Engineer: The target is a DUF1569 domain-containing protein from Flammeovirga: MKKIEALLIDIESKIENHHLLQSTVSEANVGWHIKHSLLVLDSVIEAMKKSDPQKYKWSFKIPRLIVFGMNKIPRGKGKSPKMVRPETYDEASLKADLKVTQQKIADLNTLEKEKYFKHPYFGDLKKKQALKFLMIHTKHHMAIVDDIIKARNK

The starting minibinder is: MIEKLNELSKDEEDKKAALEILKKAANYFGDKIDEEEFKQMLLREFKKLGLDSPETVKMIGIVAELYREVKEALKAERAKQ

Structure prediction before any mutation:
Amino acid sequence: MKKIEALLIDIESKIENHHLLQSTVSEANVGWHIKHSLLVLDSVIEAMKKSDPQKYKWSFKIPRLIVFGMNKIPRGKGKSPKMVRPETYDEASLKADLKVTQQKIADLNTLEKEKYFKHPYFGDLKKKQALKFLMIHTKHHMAIVDDIIKARNK
Amino acid sequence: MIEKLNELSKDEEDKKAALEILKKAANYFGDKIDEEEFKQMLLREFKKLGLDSPETVKMIGIVAELYREVKEALKAERAKQ
């Protein structure tokens, strides 16, 4: 499944809008959502690369059941972990960040299927589930980006 | 509602996160998705993933009941305002 690559193409086309903000949609501008999405993609892929499949522990998590079953993150207030909260970004840095993320996604082609990511609320996610999480998460933020752009294009 | 949450999990943080998500889902779907439709949405996705064990199917049923109860609670709160 190469649907994540399509999302990166979508992100690339919207980097020029990084300044746009519409507070009725989100308190953060387009650039924040893009950078946050790239940080999460990078972090999850690196965590999977470093994971030891022998330490994987299956667990039941109600939030995972709901979010994966809906295939959507409901919008609302919440704070991201500090390591994936953007602090600074501009058009040039976002383009550079995108290139890094594109390479990491390409590396997934050789990643073993038993590699996993430990999510604080969804538990240990093997590669297939981690990719499902990444699709859900990136689409969530790009839907917000699209709403901001639509509201600002008058 | 508490009894159903306790049947799903003994982890207090998991239960709190579940309620927050169900509240957001209930607000998002409004009257468009009832309990049965919510249940079927989850069942279809877990069947597609090959993760539809009898235990998981049971848990999805309990979560759909909770979704309905959260919707009803939100409507009752609005009626008091």

How does it sit?

Analyst: All structures and binding changes here are computed, not measured. The binder's helices surround a largely nonpolar target helix running from I62 to M70. Binder L8, A18, I21, L22, F46 and I60 meet its hydrophobic side chains, while A25, F29, F38 and M41 gather around target M70. Binder D14 hydrogen-bonds to the backbone of target I62, and binder E45 forms a salt bridge with target K132.

Engineer: Would D14E be a gain or a loss for binding?

Analyst: A large predicted loss. The aspartate lies against target K61 and I62, bonding to the latter's backbone, but the mutant has no reliable placement. Glutamate keeps the charge, so its extra length may be the problem.

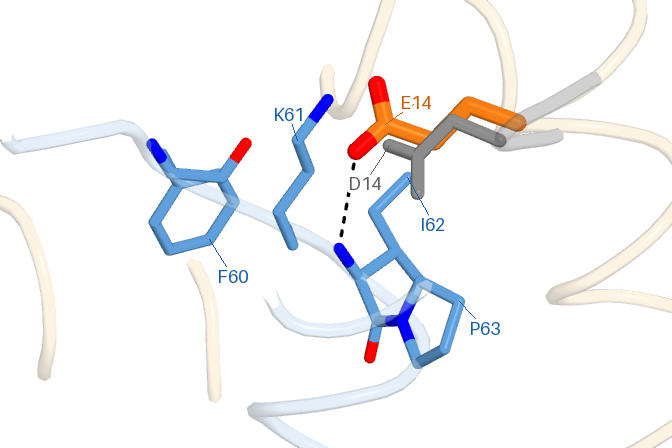
D14E beside target F60, K61, I62 and P63, with the old side chain gray, the new one orange and target residues blue. Dashes in these pictures mark polar contacts in a single prediction; the discussion ignores those that don't recur across predictions.

Engineer: Should A18N, Y28R and I60T together raise or lower binding?

Analyst: Lower it sharply, most likely. The original residues touch target I62, K72 and L65, respectively, and the mutant cannot be placed with confidence. Adding polarity beside I62 and L65 could be costly, though no substitution can be singled out.

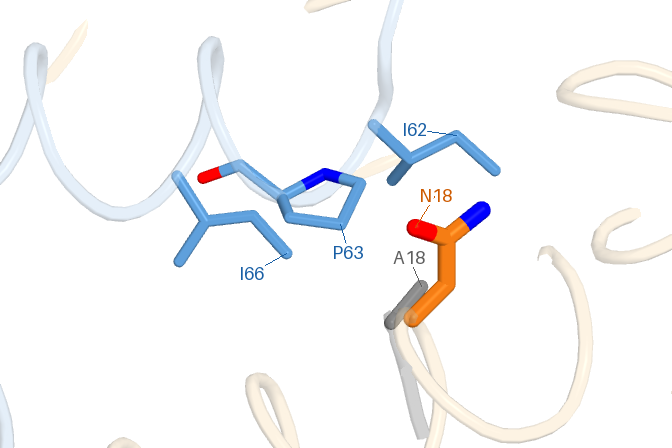
A18N, overlaid on the earlier pose, near target I62, P63 and I66.

Engineer: Does I21H weaken the interaction?

Analyst: Yes, greatly, by prediction. The isoleucine nestles among target P63, I66 and V67, and with histidine the binding arrangement becomes uncertain. A flat, polar ring probably suits this greasy patch poorly.

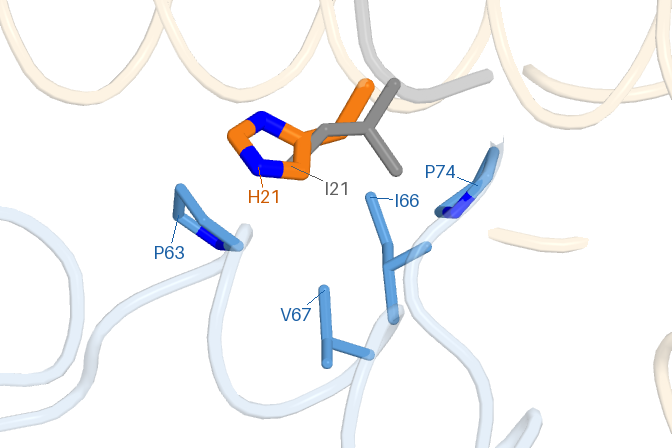
I21H with target P63, I66, V67 and P74.

Engineer: After I21L, K24L and E45S, does binding go down?

Analyst: Yes, predicted binding falls steeply, and no dependable pose emerges. Leucine reshapes the contact at binder position 21, K24L removes a lysine that bonds to the backbone of target K77, and serine cannot keep the salt bridge to target K132. Any of these could contribute.

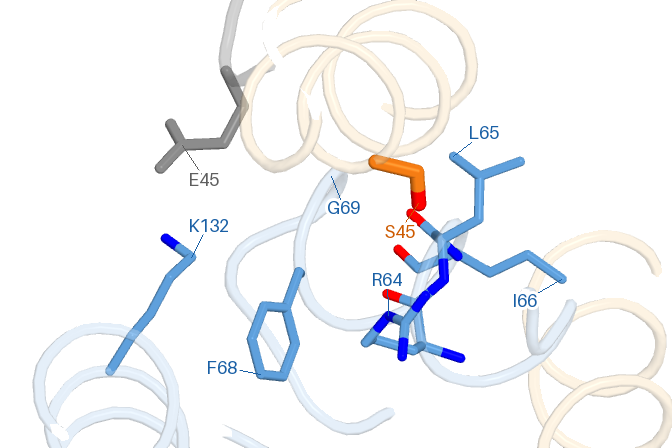
E45S, overlaid on the earlier pose, near target R64, L65, I66, F68, G69 and K132.

Engineer: Before I order L42Y, does it hurt binding?

Analyst: Yes, modelled binding suffers badly. The leucine rests against target G69, and the tyrosine mutant finds no convincing fit. Glycine lets a partner approach the backbone closely, so there may be no room for a ring.

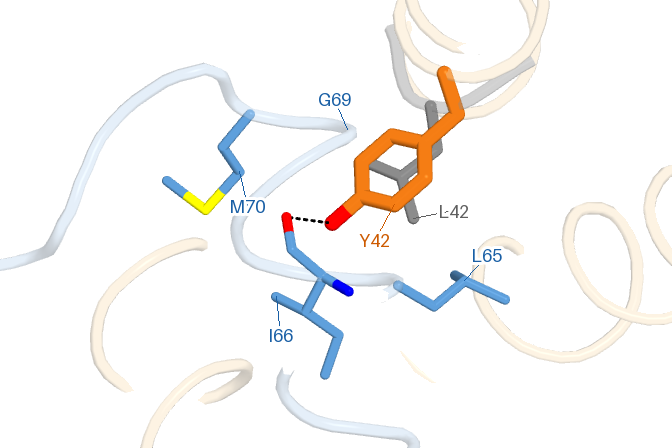
L42Y with target L65, I66, G69 and M70.

Engineer: Is A25V an improvement?

Analyst: No, a predicted regression. Valine keeps alanine's contact with target M70 and reaches P74, but binder I21 loses target V67. The added bulk may nudge the helices apart, so a new contact need not be a net gain.

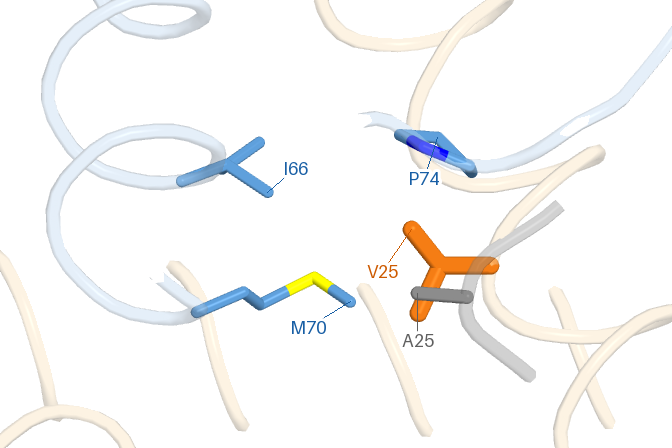
A25V with target I66, M70 and P74.

Engineer: Would L8Y, D14I and I60M be a gain or a loss?

Analyst: A heavy loss in the model, with a shifted pose. Binder position 8 leaves target F60 and I62 to hydrogen-bond with the backbone of L65 and G69. Position 14 gives up its bond to I62 and lands by F68 and K132, while position 60 trades L65 for I66. Binder S9, K24 and Y28 also lose contacts, which the new ones apparently cannot repay.

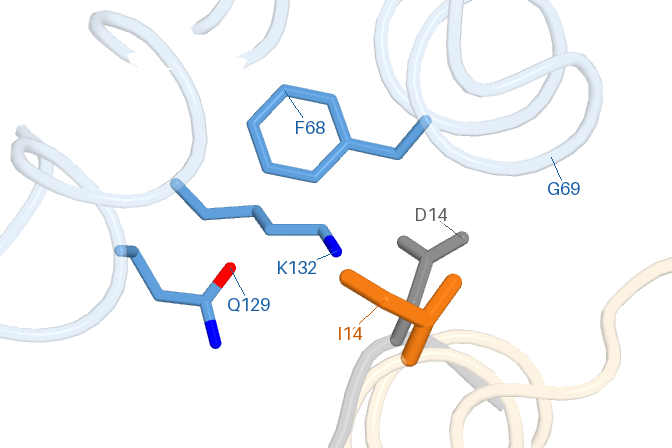
D14I, with the old binder overlaid on the new pose, near target F68, G69, Q129 and K132.

Engineer: Would you expect L8T, L42G and E45D to raise or lower binding?

Analyst: Lower it greatly, and the predicted pose is different. The leucines had met target F60, I62 and G69; now threonine only grazes G69 and M70, and glycine hardly reaches I62. The aspartate sits by target P63, without the bridge to K132. Shrinking these side chains together probably removes too much support.

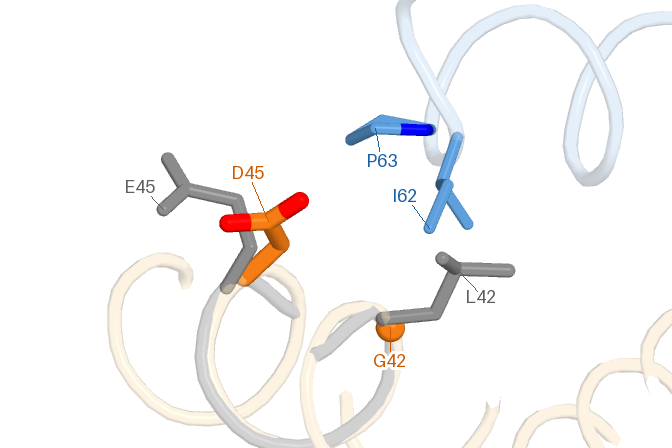
E45D and L42G, with the old binder overlaid on the new pose, near target I62 and P63.

Engineer: Do A18M, L22R and L42F weaken the interaction?

Analyst: Yes, severely in the prediction, leaving no trustworthy pose. The original residues meet target I62, I66 and G69, respectively. Every replacement is larger, and arginine brings charge to a nonpolar spot, so crowding and charge burial are both plausible causes.

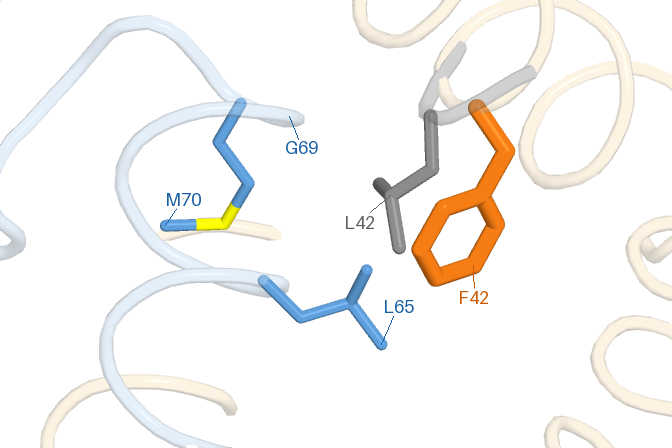
L42F, overlaid on the earlier pose, near target L65, G69 and M70.

Engineer: With K15Y, K24W and I60N, does binding drop?

Analyst: Yes, it is predicted to drop. Tryptophan spreads across target M70, K72, I73 and P74, but loses lysine's backbone bond to K77. Binder position 15 loses its faint touch on target I62, and asparagine only brushes L65. Binder D14 gains a salt bridge to target K61, yet both it and binder S9 let go of I62. Those losses may outweigh the gains.

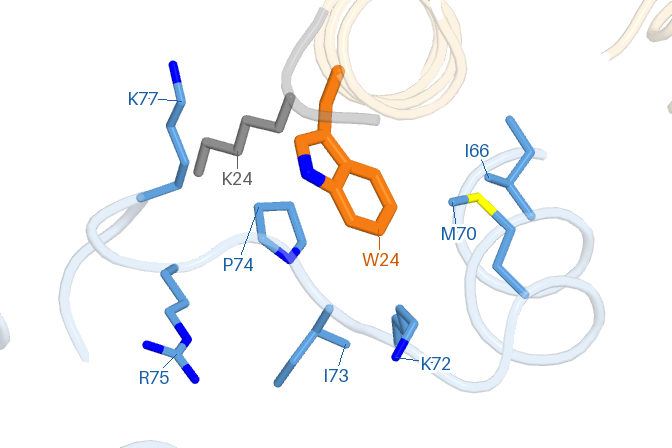
K24W with target I66, M70, K72, I73, P74, R75 and K77.

Engineer: If I order L49E, does binding suffer?

Analyst: No, it is predicted to help. Leucine merely leans on target K132, whereas glutamate forms a salt bridge with it. An acid seems a better match for this positive edge of the site. This mutant becomes the current lead.

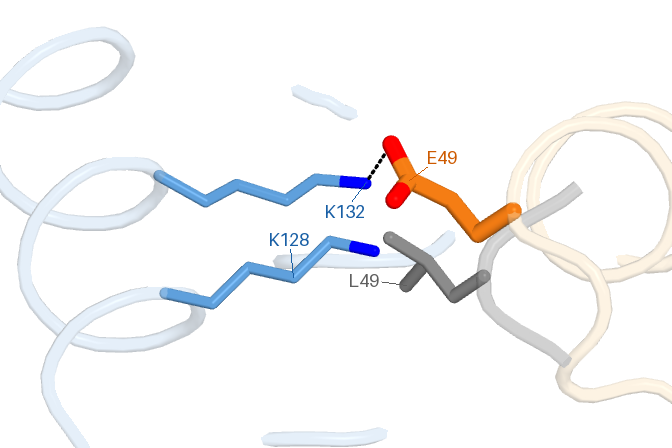
L49E with target K128 and K132.

Engineer: Does L51K improve on the current lead?

Analyst: No, predicted binding is neither better nor worse. Neither residue at this binder loop position holds a lasting target contact. Binder K24 loses its bond to target K77, and binder A25 its contact with M70, at no evident cost. The lead keeps leucine.

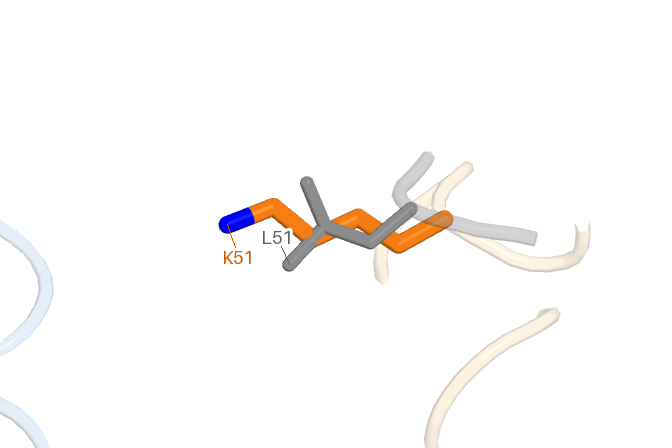
L51K, with no target residue close enough to draw.

Engineer: Is I60V a gain or a loss?

Analyst: Neither, according to the model. Both side chains touch target L65, and valine preserves the branched, nonpolar character that contact probably needs. The current lead stays as it is.

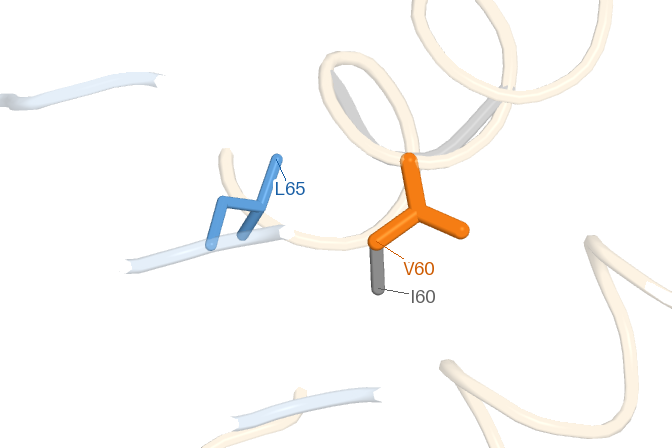
I60V with target L65.

Engineer: Should D14V, A18F and F38L raise or lower binding?

Analyst: Lower it drastically, most likely, and the mutant has no credible pose. Valine lacks aspartate's hydrogen-bonding group, phenylalanine could crowd target I62 where alanine fits, and leucine offers target M70 less surface than the ring did. Their separate effects are unknown.

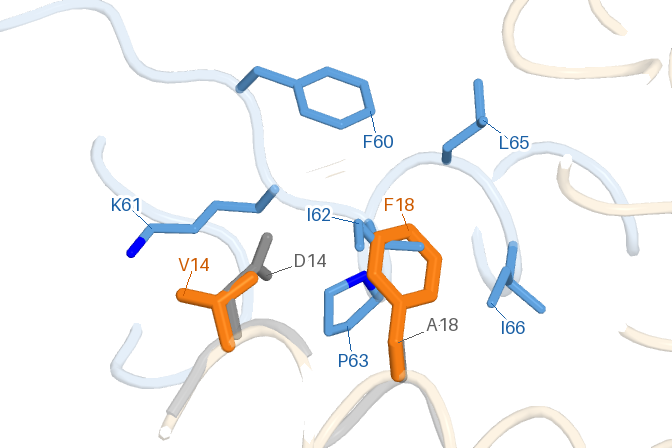
D14V and A18F, overlaid on the earlier pose, near target F60, K61, I62, P63, L65 and I66.

Engineer: Do S9G, A17V and M41Y weaken the interaction?

Analyst: Yes, the predicted weakening is large, and the placement becomes unreliable. In the current lead, these positions touch target I62, Y121 and M70, respectively. Glycine may loosen the binder's loop, and the larger residues may crowd their partners, but the contacts cannot settle it.

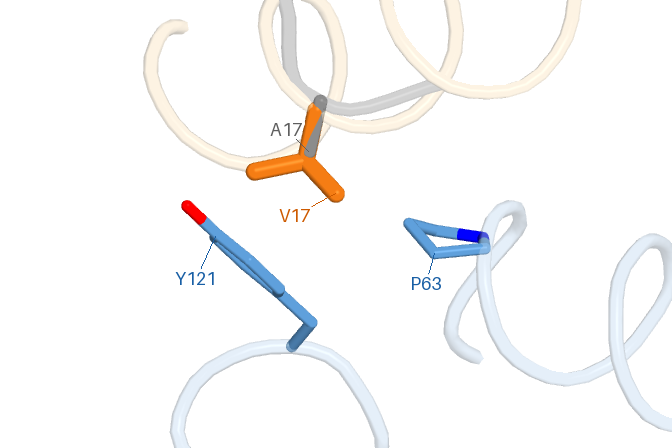
A17V, overlaid on the earlier pose, near target P63 and Y121.

Engineer: After F46M, L51K and A73E, does binding go down?

Analyst: No, predicted binding goes up, and this becomes the current lead. The pose shifts: phenylalanine met target L65, F68 and G69, whereas flexible methionine meets W58, F60 and L65. Binder K51 now lies against target W58, while position 73 stays out of steady contact. Binder D14 replaces D11 in a salt bridge to target K61, binder I21 gains P74 and Y28 gains M70, though S9 loses I62. L51K alone was neutral, so the benefit seems to need at least one of the other substitutions.

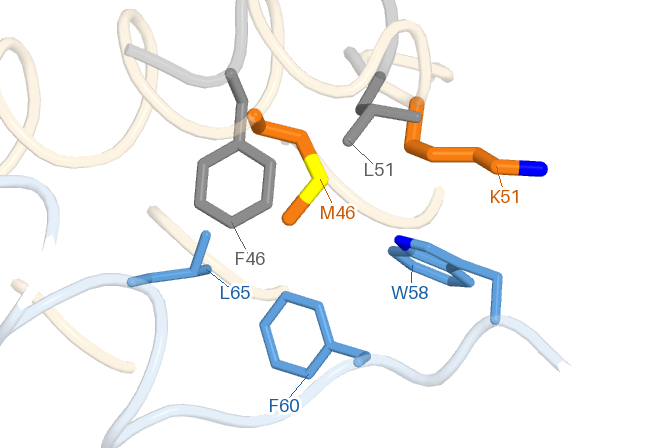
F46M and L51K, with the old binder overlaid on the new pose, near target W58, F60 and L65.

Engineer: Which design is best overall?

Analyst: That mutant, carrying F46M, L49E, L51K and A73E. Its predicted binding is far better than the starting design's, and its interface is modelled with confidence. Its sequence is: MIEKLNELSKDEEDKKAALEILKKAANYFGDKIDEEEFKQMLLREMKKEGKDSPETVKMIGIVAELYREVKEELKAERAKQ

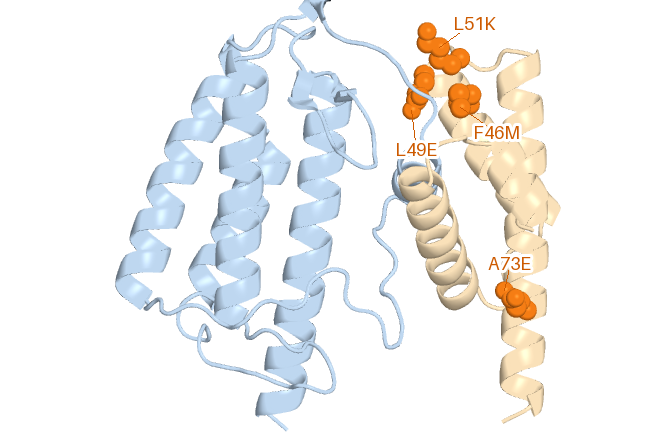
The final complex, with the target pale blue, the binder pale orange and side chains that differ from the start as orange spheres.

Engineer: So what does this target want from a binder?

Analyst: The predictions favor a close-fitting nonpolar cradle for target I62, L65, I66 and M70. Binder L8, I21, L22, F29, F38, M41 and L42 supply much of it, with small alanines at 18 and 25, and isoleucine or, in the earlier pose, valine at 60. Binder M46 and K51, introduced together, extend it to target W58.

At the rim, they favor acids facing the target's positive residues. Binder D14 pairs with K61 and E45 with K132. In the final pose, binder E49 has moved to pair with target R64 and hydrogen-bond to W58 and Q129.

They disfavor histidine at binder position 21, tyrosine at 42, valine at 25 and even glutamate at 14. Combinations that put polar groups or extra bulk into the cradle also fare poorly, although the blame there cannot be pinned on individual substitutions.